Mutations in a minibinder directed at a TOBE domain-containing protein

The target was a TOBE domain-containing protein from Mesorhizobium sediminum, possibly a single domain of it.

Target sequence: MNALADRIVVLNNCRIEQIGTPMEVYSNPATRFVAGFIGSPAMNFLQVELSGNDEAKLAKLGDGSKIDMNIRVPAGGSYELDVRPEAVRVTESEGTTSGKATVVEHLGDRTLVYMQLADGTPIIAQDGGRSQVSPGDVVNVSFDTSELHLFDTDGKSYHGDRQDA

Starting sequence of the 70-residue binder: RIKRYEIITQPPDGDGSDPIERTIDVPDDSEIVKVRVGDDAYVLVIRDGVLLAAILVAPDNARVRIPRLN

Backbone model:
């Protein structure tokens, strides 16, 4: 009777993050991405590549979309972008990126949209309480750049010029 | 296609309040699994073995149902 709950796969950017029973995935998430995806509250932990000079960095998501971070970092390269679902807003027009909705959770006062970017990266976005998003829809989202945090491979965080560092 | 499920979570005190309702829209070939981990419970949406969503629910009184049509 347990075959349906035997193993699930958590995918990110078309790569396997973890395979396990639901209990294993919840109790012992294998990666930071998995912990964020299943956590409460949920969090988007996205791998990005920074390019440009030290003063004007562009963060490139796995789907090729670019975010102007306006954050000074010591070098280009790979960083982790942390962003809460509340800071990833469904828009009716062109935004930071787009993807396909898979699950839509209606909470009454707000809606959580589980979606996949073109490269298979799952993200969780937020829409209003009257959202018309349906699984299968192409959804445009904008990232609130004032709510973004970058972390390097050593775990050091970087913020905009208004940080108290 | 698309299926809609209601997640019904009744208050623990049973004071006669209406059930807490939340709805989810999922692909119609999705598997819905409720798991309990410690004092927490989750509703998982799975398609072809891949986890699409993990939704925290009240551990002892949450139920998943298909909405009535009448």
């Amino acid at each position: 009777m347990n075959a349906l709950a035997d193993r699930i796969v958590v995918l990110n950017n078309c790569r396997i993050e973890q395979i396990g029973t639901p209990m294993e995935v919840y109790s012992n998430p294998a990666t930071r991405f998995v912990a964020g995806f299943i956590g409460s509250p949920a969090m988007n932990f996205l791998q990005v590549e920074l390019s440009g000079n030290d003063e004007a960095k562009l963060a490139k998501l796995g789907d090729g979309s670019k975010i102007d971070m306006n954050i000074r970092v010591p070098a280009g390269g790979s960083y982790e972008l942390d962003v809460r679902p509340e800071a990833v807003r469904v828009t009716e027009s062109e935004g930071t990126t787009s993807g396909k909705a898979t699950v839509v959770e209606h909470l009454g006062d707000r809606t959580l949209v589980y979606m996949q970017l073109a490269d298979g990266t799952p993200i969780i976005a937020q829409d209003g309480g009257r959202s018309q998003v349906s699984p299968g829809d192409v959804v445009n989202v904008s990232f609130d750049t004032s709510e973004l945090h970058l972390f390097d491979t050593d775990g050091k965080s970087y913020h905009g010029d208004r940080q108290d560092a | 296609r698309i299926k809609r499920y209601e997640i019904i979570t009744q208050p623990p005190d049973g004071d006669g309040s209406d059930p807490i309702e939340r709805t989810i829209d999922v692909p119609d070939d999705s598997e819905i699994v409720k798991v309990r981990v410690g004092d927490d419970a989750y509703v998982l949406v799975i398609r072809d073995g891949v986890l699409l969503a993990a939704i925290l629910v009240a551990p002892d009184n949450a139920r998943v149902r298909i909405p009535r049509l009448n």

All structures and binding outcomes described here were computed predictions rather than measurements.

Our model estimated that the binder mutations Glu31→Val + Leu44→Tyr + Ile46→Pro + Leu56→Phe greatly diminished binding relative to the starting design, which remained the baseline. Leu44, Ile46 and Leu56 had rested on target Pro22, Ile8 and Ser40, respectively, while Glu31 only grazed target Ala5. The variant could not be placed reliably. Proline lacks the amide hydrogen used in strand pairing and may have disrupted strand 4, although the two new aromatic rings could also have crowded the interface.

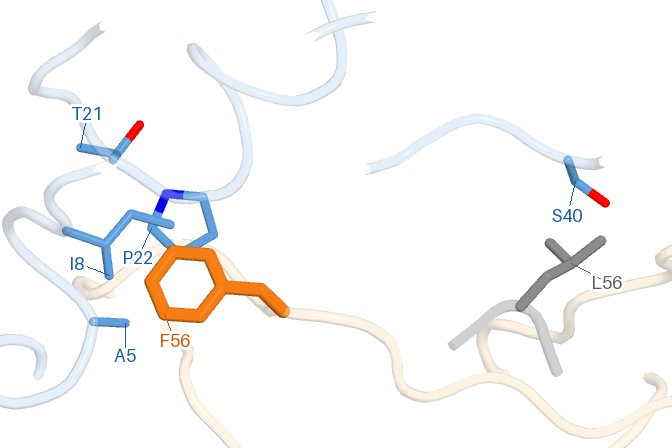
Leu56→Phe laid onto the earlier pose, with target Pro22 and Ser40 among the residues drawn (old side chain gray, new one orange, target residues blue). Throughout, dashed lines are the polar contacts of just the one model drawn; some don't hold up in repeat predictions, and the text doesn't count them.

Val45→Ser was predicted to weaken binding to the target and was discarded. Valine had packed from strand 4 against target Val103, which serine scarcely reached. A new contact between binder Leu44 and target Tyr26 did not compensate, suggesting that a small polar group was a poor partner for the hydrophobic Val103.

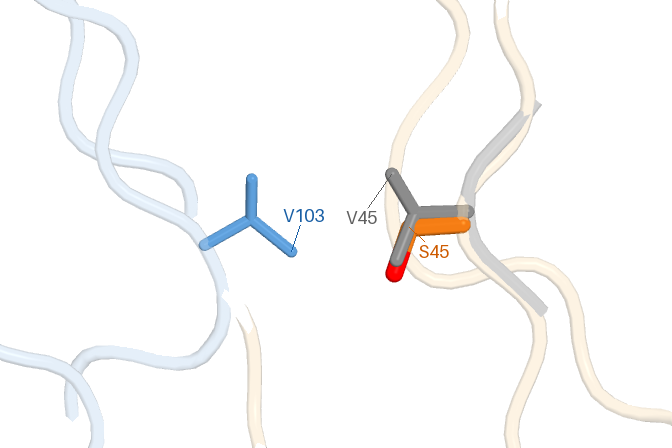
Val45→Ser with target Val103.

Engineered into the baseline, the Arg36→Met mutation tightened predicted binding and was carried forward. It removed a positive charge from strand 3, but both side chains only brushed target Met23, and the neighbouring binder Val37 lost its packing on that residue. The contacts did not explain the gain.

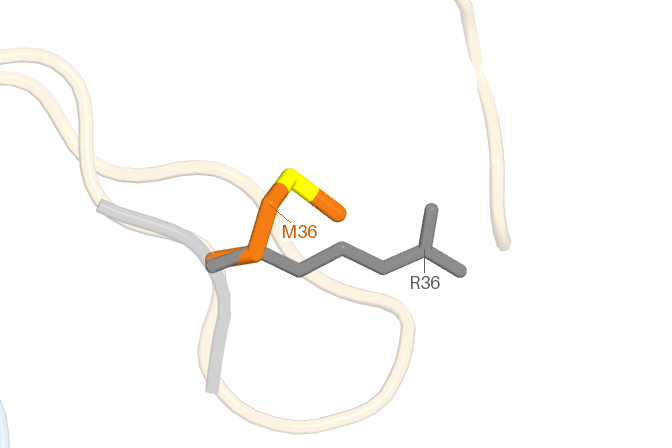
Arg36→Met, with no target residue close enough to be drawn.

Were the binder to take on Ile24→Val + Ile32→Val + Val33→Glu + Lys34→Leu, the predicted result would be an improvement in binding, so this variant became the baseline. In strand 2, Val24 lay against target Glu105 as isoleucine had. In strand 3, position 32 had no steady target contact before or after, and positions 33 and 34 lost their faint contacts with target Leu4. No new interaction accounted for the improvement, and no single mutation could be credited.

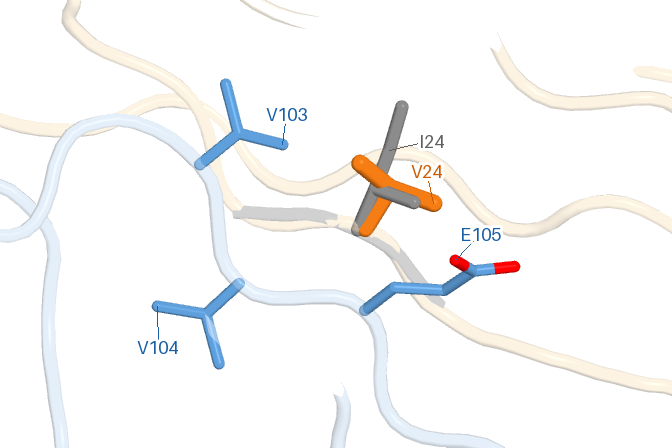
Ile24→Val with target Val103, Val104 and Glu105.

Val26→Arg + Ile46→Leu + Leu52→Phe + Ala53→Pro was expected to weaken binding severely and was not kept. Val26, Leu52 and Ala53 had converged on target Val103, with Ala53 also meeting target Tyr114, while Ile46 covered target Ile8. No credible complex emerged. A charge and a larger ring at this hydrophobic cluster, together with a proline in strand 5, offered several possible causes.

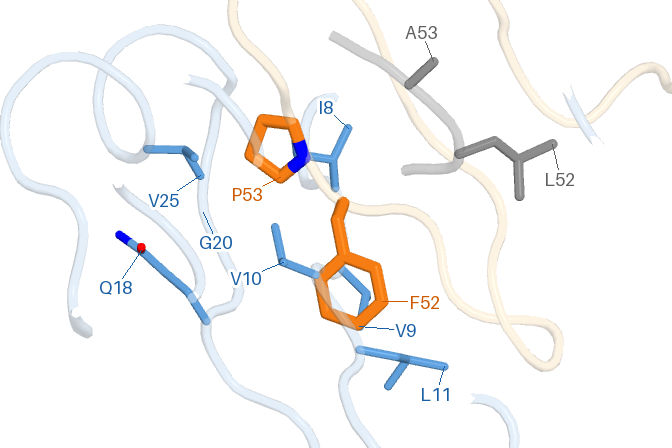
Ala53→Pro and Leu52→Phe laid onto the earlier pose, with target Ile8, Val9, Val10 and Leu11.

For the Ile2→Ala + Val35→Ile + Val37→Gln + Leu56→Val variant, the computed strength of binding shrank sharply, and the baseline stood. Positions 2, 35 and 56 still met target Pro135, Pro22 and Ser40, respectively. Gln37 preserved valine's packing on target Met23 and Tyr26 and added a hydrogen bond to target Ser27. The contacts thus left the loss unexplained, though the smaller side chains at 2 and 56 may have buried less surface.

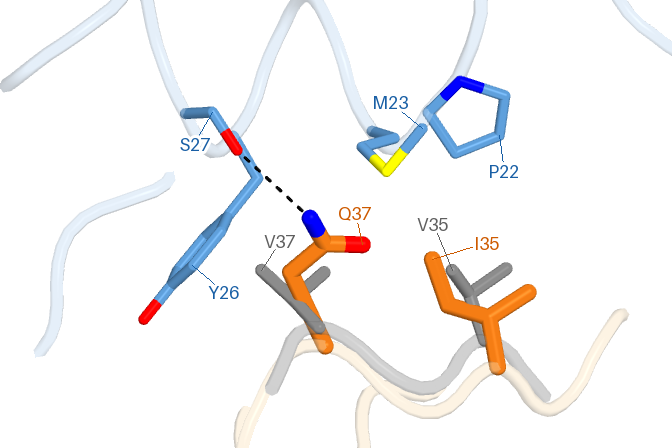
Val37→Gln and Val35→Ile with target Pro22, Met23, Tyr26 and Ser27.

Our model estimated that Thr23→Ser + Val24→Tyr + Asp25→Tyr + Ala53→Ile diminished binding drastically, and the set was dropped. Thr23 and Asp25 had paired strand 2 with the target through backbone hydrogen bonds to His106 and Val104. Asp25 also bonded to target His106 and touched Pro135, while Val24 lay on target Glu105. The variant had no dependable pose, perhaps because two tyrosines obstructed the pairing or because isoleucine overfilled the space beside target Val103 and Tyr114.

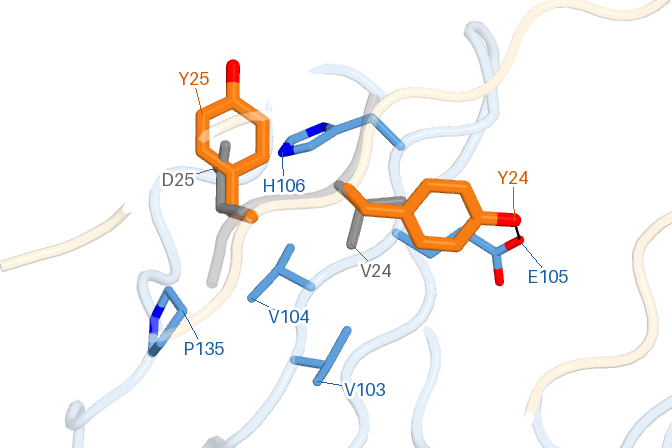
Asp25→Tyr and Val24→Tyr with target Val104, Glu105, His106 and Pro135.

Val26→Ile was predicted to weaken binding to the target, so valine stayed. Isoleucine still packed from strand 2 on target Val103, but the binder shifted. Since the mutation added just one methylene group, the site appeared to have little room to spare.

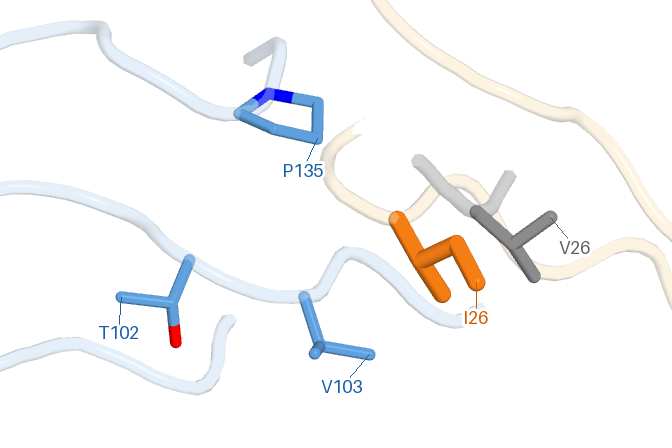
Val26→Ile with target Thr102, Val103 and Pro135.

Engineered into the baseline, Arg22→Gln + Val35→Thr + Leu51→Phe + Leu52→Asp loosened predicted binding greatly and was rejected. Arg22 had formed a salt bridge with target Glu105 and packed on Leu107, and Val35 had met target Pro22. Leu51 had nestled among target Ile8, Val10 and Phe37, with its backbone bonded to target Val9. The binder's position became uncertain. Losing the salt bridge and placing a carboxylate where Leu52 had covered target Val103 were both plausible costs.

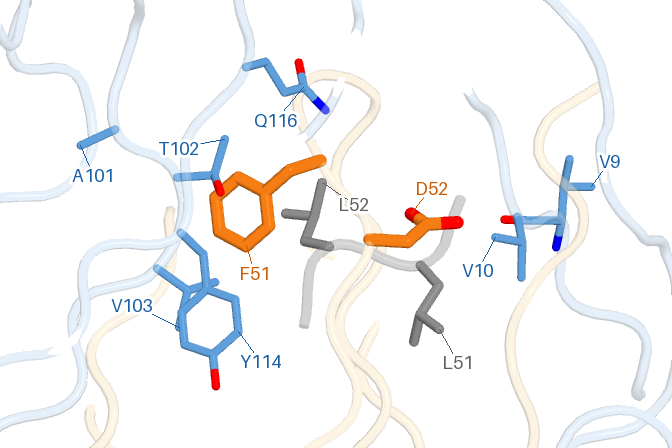
Leu52→Asp and Leu51→Phe laid onto the earlier pose, with target Val9, Val10, Val103 and Tyr114.

Were the binder to take on Ile55→Phe, the predicted result would be a loss of binding, and isoleucine was therefore retained. The ring kept this strand 5 position's contact with target Glu105 and also reached Tyr114, while binder Ala54 gained target Phe37. However, the pose shifted, separating binder Val35 from target Pro22, and binder Val37 and Tyr42 from target Tyr26. The extra bulk seemed to gain local packing at the expense of contacts with the target helix.

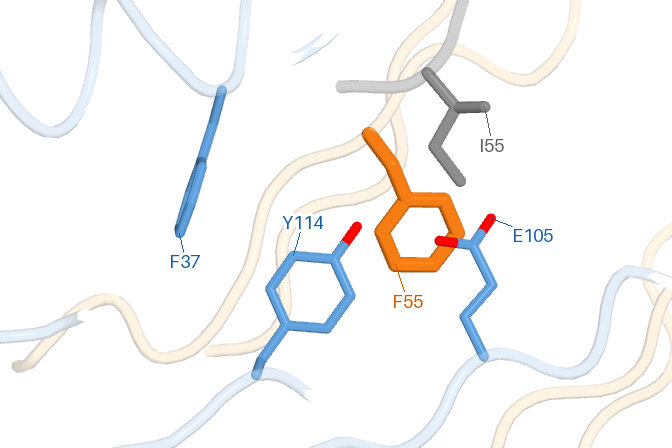
Ile55→Phe with target Phe37, Glu105 and Tyr114.

Arg22→His + Val35→Ile + Tyr42→Glu + Leu51→Glu was expected to weaken binding profoundly and was set aside. No trustworthy pose remained to compare with the old contacts, which included Val35 on target Pro22 and Tyr42 on target Tyr26. Histidine, shorter than arginine and mostly neutral, was unlikely to maintain the salt bridge to target Glu105, and Glu51 would have brought a charge to the hydrophobic patch of target Ile8, Val10 and Phe37.

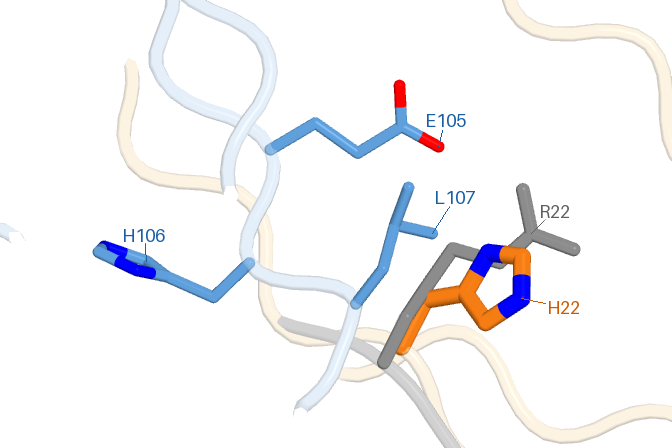
Arg22→His laid onto the earlier pose, with target Glu105, His106 and Leu107.

For the Val26→Arg + Val35→Gln + Val37→Ile + Leu56→Phe variant, predicted binding fell steeply, leaving the baseline in place. Val35 and Val37 had lain along the target helix bearing Pro22, Met23 and Tyr26, with Val26 on target Val103 and Leu56 on target Ser40. The complex could not be modelled with confidence. Arginine was a likely misfit where even isoleucine had been unfavorable, but all four side chains had grown.

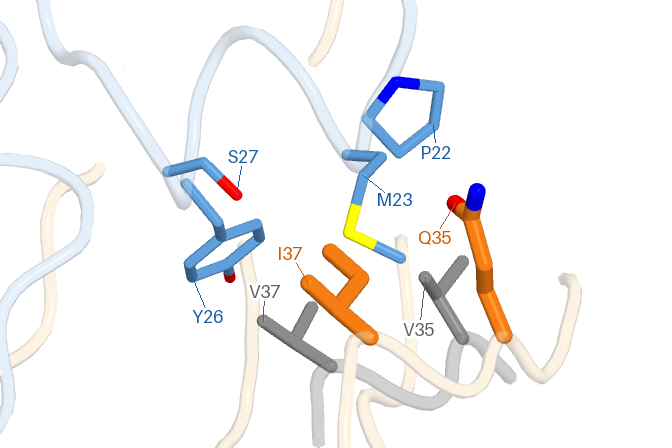
Val37→Ile and Val35→Gln laid onto the earlier pose, with target Pro22, Met23 and Tyr26.

Our model estimated that Leu56→Thr alone greatly diminished binding, and it was not adopted. Leucine had reached from strand 5 to Ser40 in a target loop, whereas the shorter, more polar threonine made no steady contact. The binder shifted, so that its Val35 left target Pro22 and its Val37 and Tyr42 left target Tyr26, with Tyr42 meeting target Ile38 instead. Leucine's length and shape apparently helped to seat the whole binder.

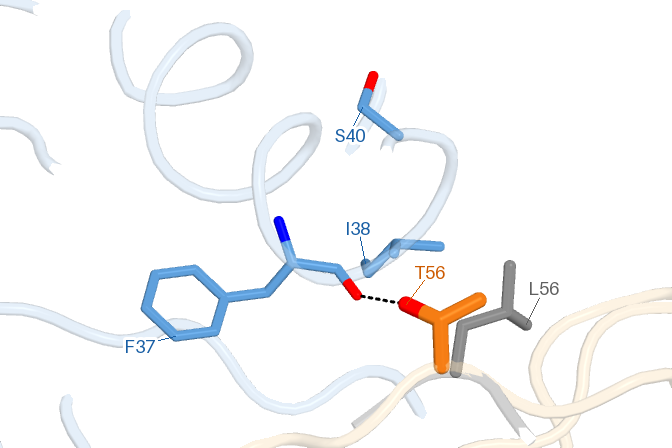
Leu56→Thr with target Phe37, Ile38 and Ser40, the old binder laid onto the new pose.

Arg22→Asn + Asp25→Glu + Leu44→Met + Leu56→Glu was predicted to weaken binding to the target substantially and was discarded. Asn22 still touched target Leu107 but lost the salt bridge to Glu105. Glu25 kept aspartate's contacts and, like binder Thr23, gained packing on target His106. Met44 and Glu56 no longer held target Pro22 and Ser40, and the pose moved. The losses presumably outweighed the added packing, in keeping with the sensitivity of position 56.

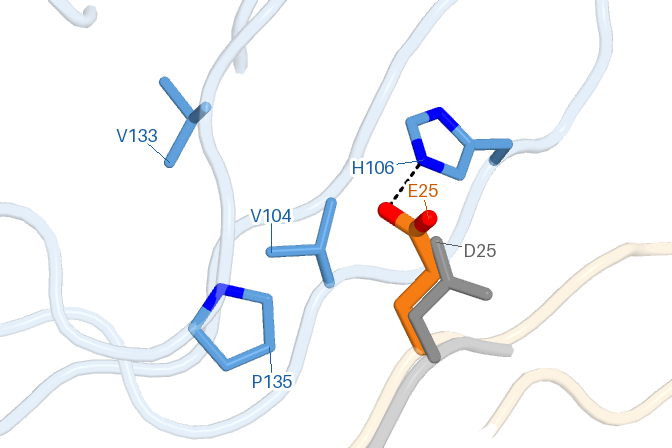
Asp25→Glu with target Val104, His106 and Pro135, the old binder laid onto the new pose.

Engineered into the baseline, the Val26→Ala mutation loosened predicted binding and was not kept. Firm packing on target Val103 gave way to glancing contacts with target Thr102, Val103 and Pro135, and the binder adopted a different pose. Taken with the isoleucine result, this suggested that the site was closely matched to valine's size.

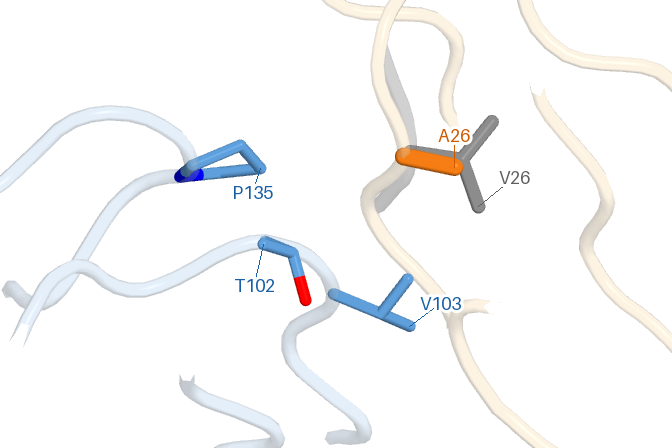
Val26→Ala with target Thr102, Val103 and Pro135, the old binder laid onto the new pose.

Were the binder to take on Val24→Lys + Arg47→Leu + Gly49→Val + Ile55→Lys, the predicted result would be a large loss of binding, so the baseline was unchanged. Val24 and Ile55 had both packed on target Glu105, Arg47 had grazed target Thr102, and Gly49 had made a backbone hydrogen bond to target Val9. Although lysines might have complemented the glutamate, no reliable pose was found. They may have spoiled the packing, or valine may have strained a loop suited to glycine.

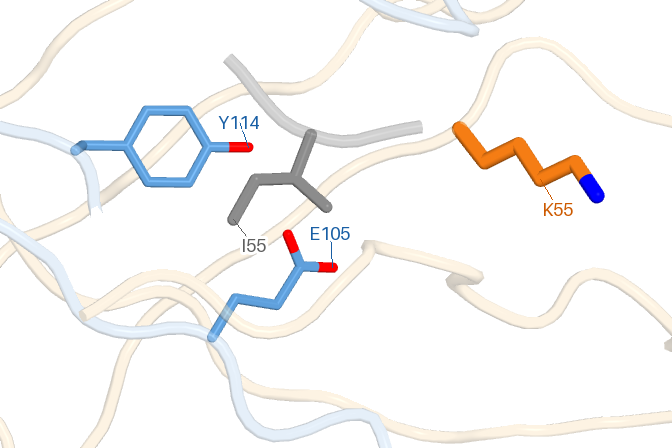
Ile55→Lys laid onto the earlier pose, with target Glu105 and Tyr114.

Tyr42→Met was expected to leave binding about as it was and did not replace the baseline. Methionine packed from strand 4 on target Tyr26 as tyrosine had, and binder Asp40 gained a hydrogen bond to that residue. An aromatic ring therefore seemed dispensable here when another large hydrophobic side chain took its place.

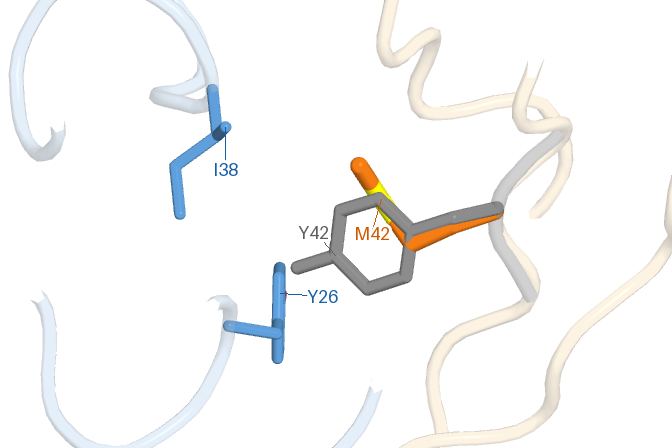
Tyr42→Met with target Tyr26 and Ile38.

The best design overall carried Ile24→Val + Ile32→Val + Val33→Glu + Lys34→Leu + Arg36→Met. It had a confidently modelled interface and was predicted to bind far better than the starting design, although its main contacts were largely the same.

Final sequence: RIKRYEIITQPPDGDGSDPIERTVDVPDDSEVELVMVGDDAYVLVIRDGVLLAAILVAPDNARVRIPRLN

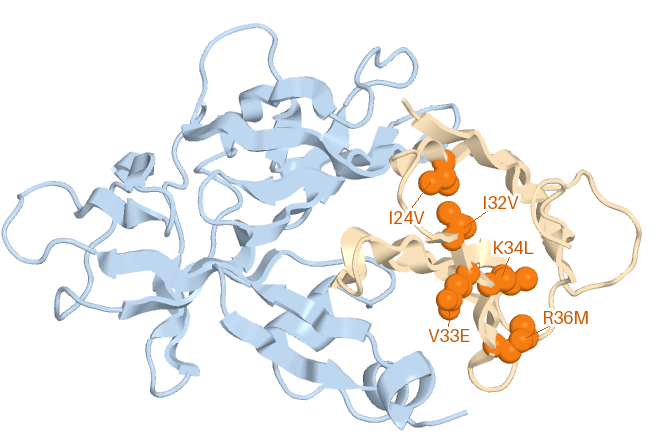
The whole final complex, with the target pale blue, the binder pale orange and the side chains that differ from the start as orange spheres.

The predictions favored a binder that paired its backbone with the target at two places, through Thr23 and Asp25 at target His106 and Val104, and through Gly49 and Leu51 at target Val9. They also favored closely fitted hydrophobic side chains around target Val103, supplied by Val26, Val45, Leu52 and Ala53, and leucine at position 56 against target Ser40. Single mutations supported valine at 26 and 45, isoleucine at 55 and especially leucine at 56, while position 42 accepted tyrosine or methionine against target Tyr26.

Other features were changed only in combination, so their individual importance was less certain. These included the Arg22 salt bridge to target Glu105, aliphatic packing by Ile46 and Leu51 on the target's Ile8, Val10 and Phe37 patch, and Val35, Val37 and Leu44 along the target helix. The predictions argued against polar or charged groups at the hydrophobic contacts, prolines within the interface strands, and added bulk that displaced the binder. They favored keeping the central contacts intact, and most of the mutations in the improved variants lay at the margin of the interface, in strand 3.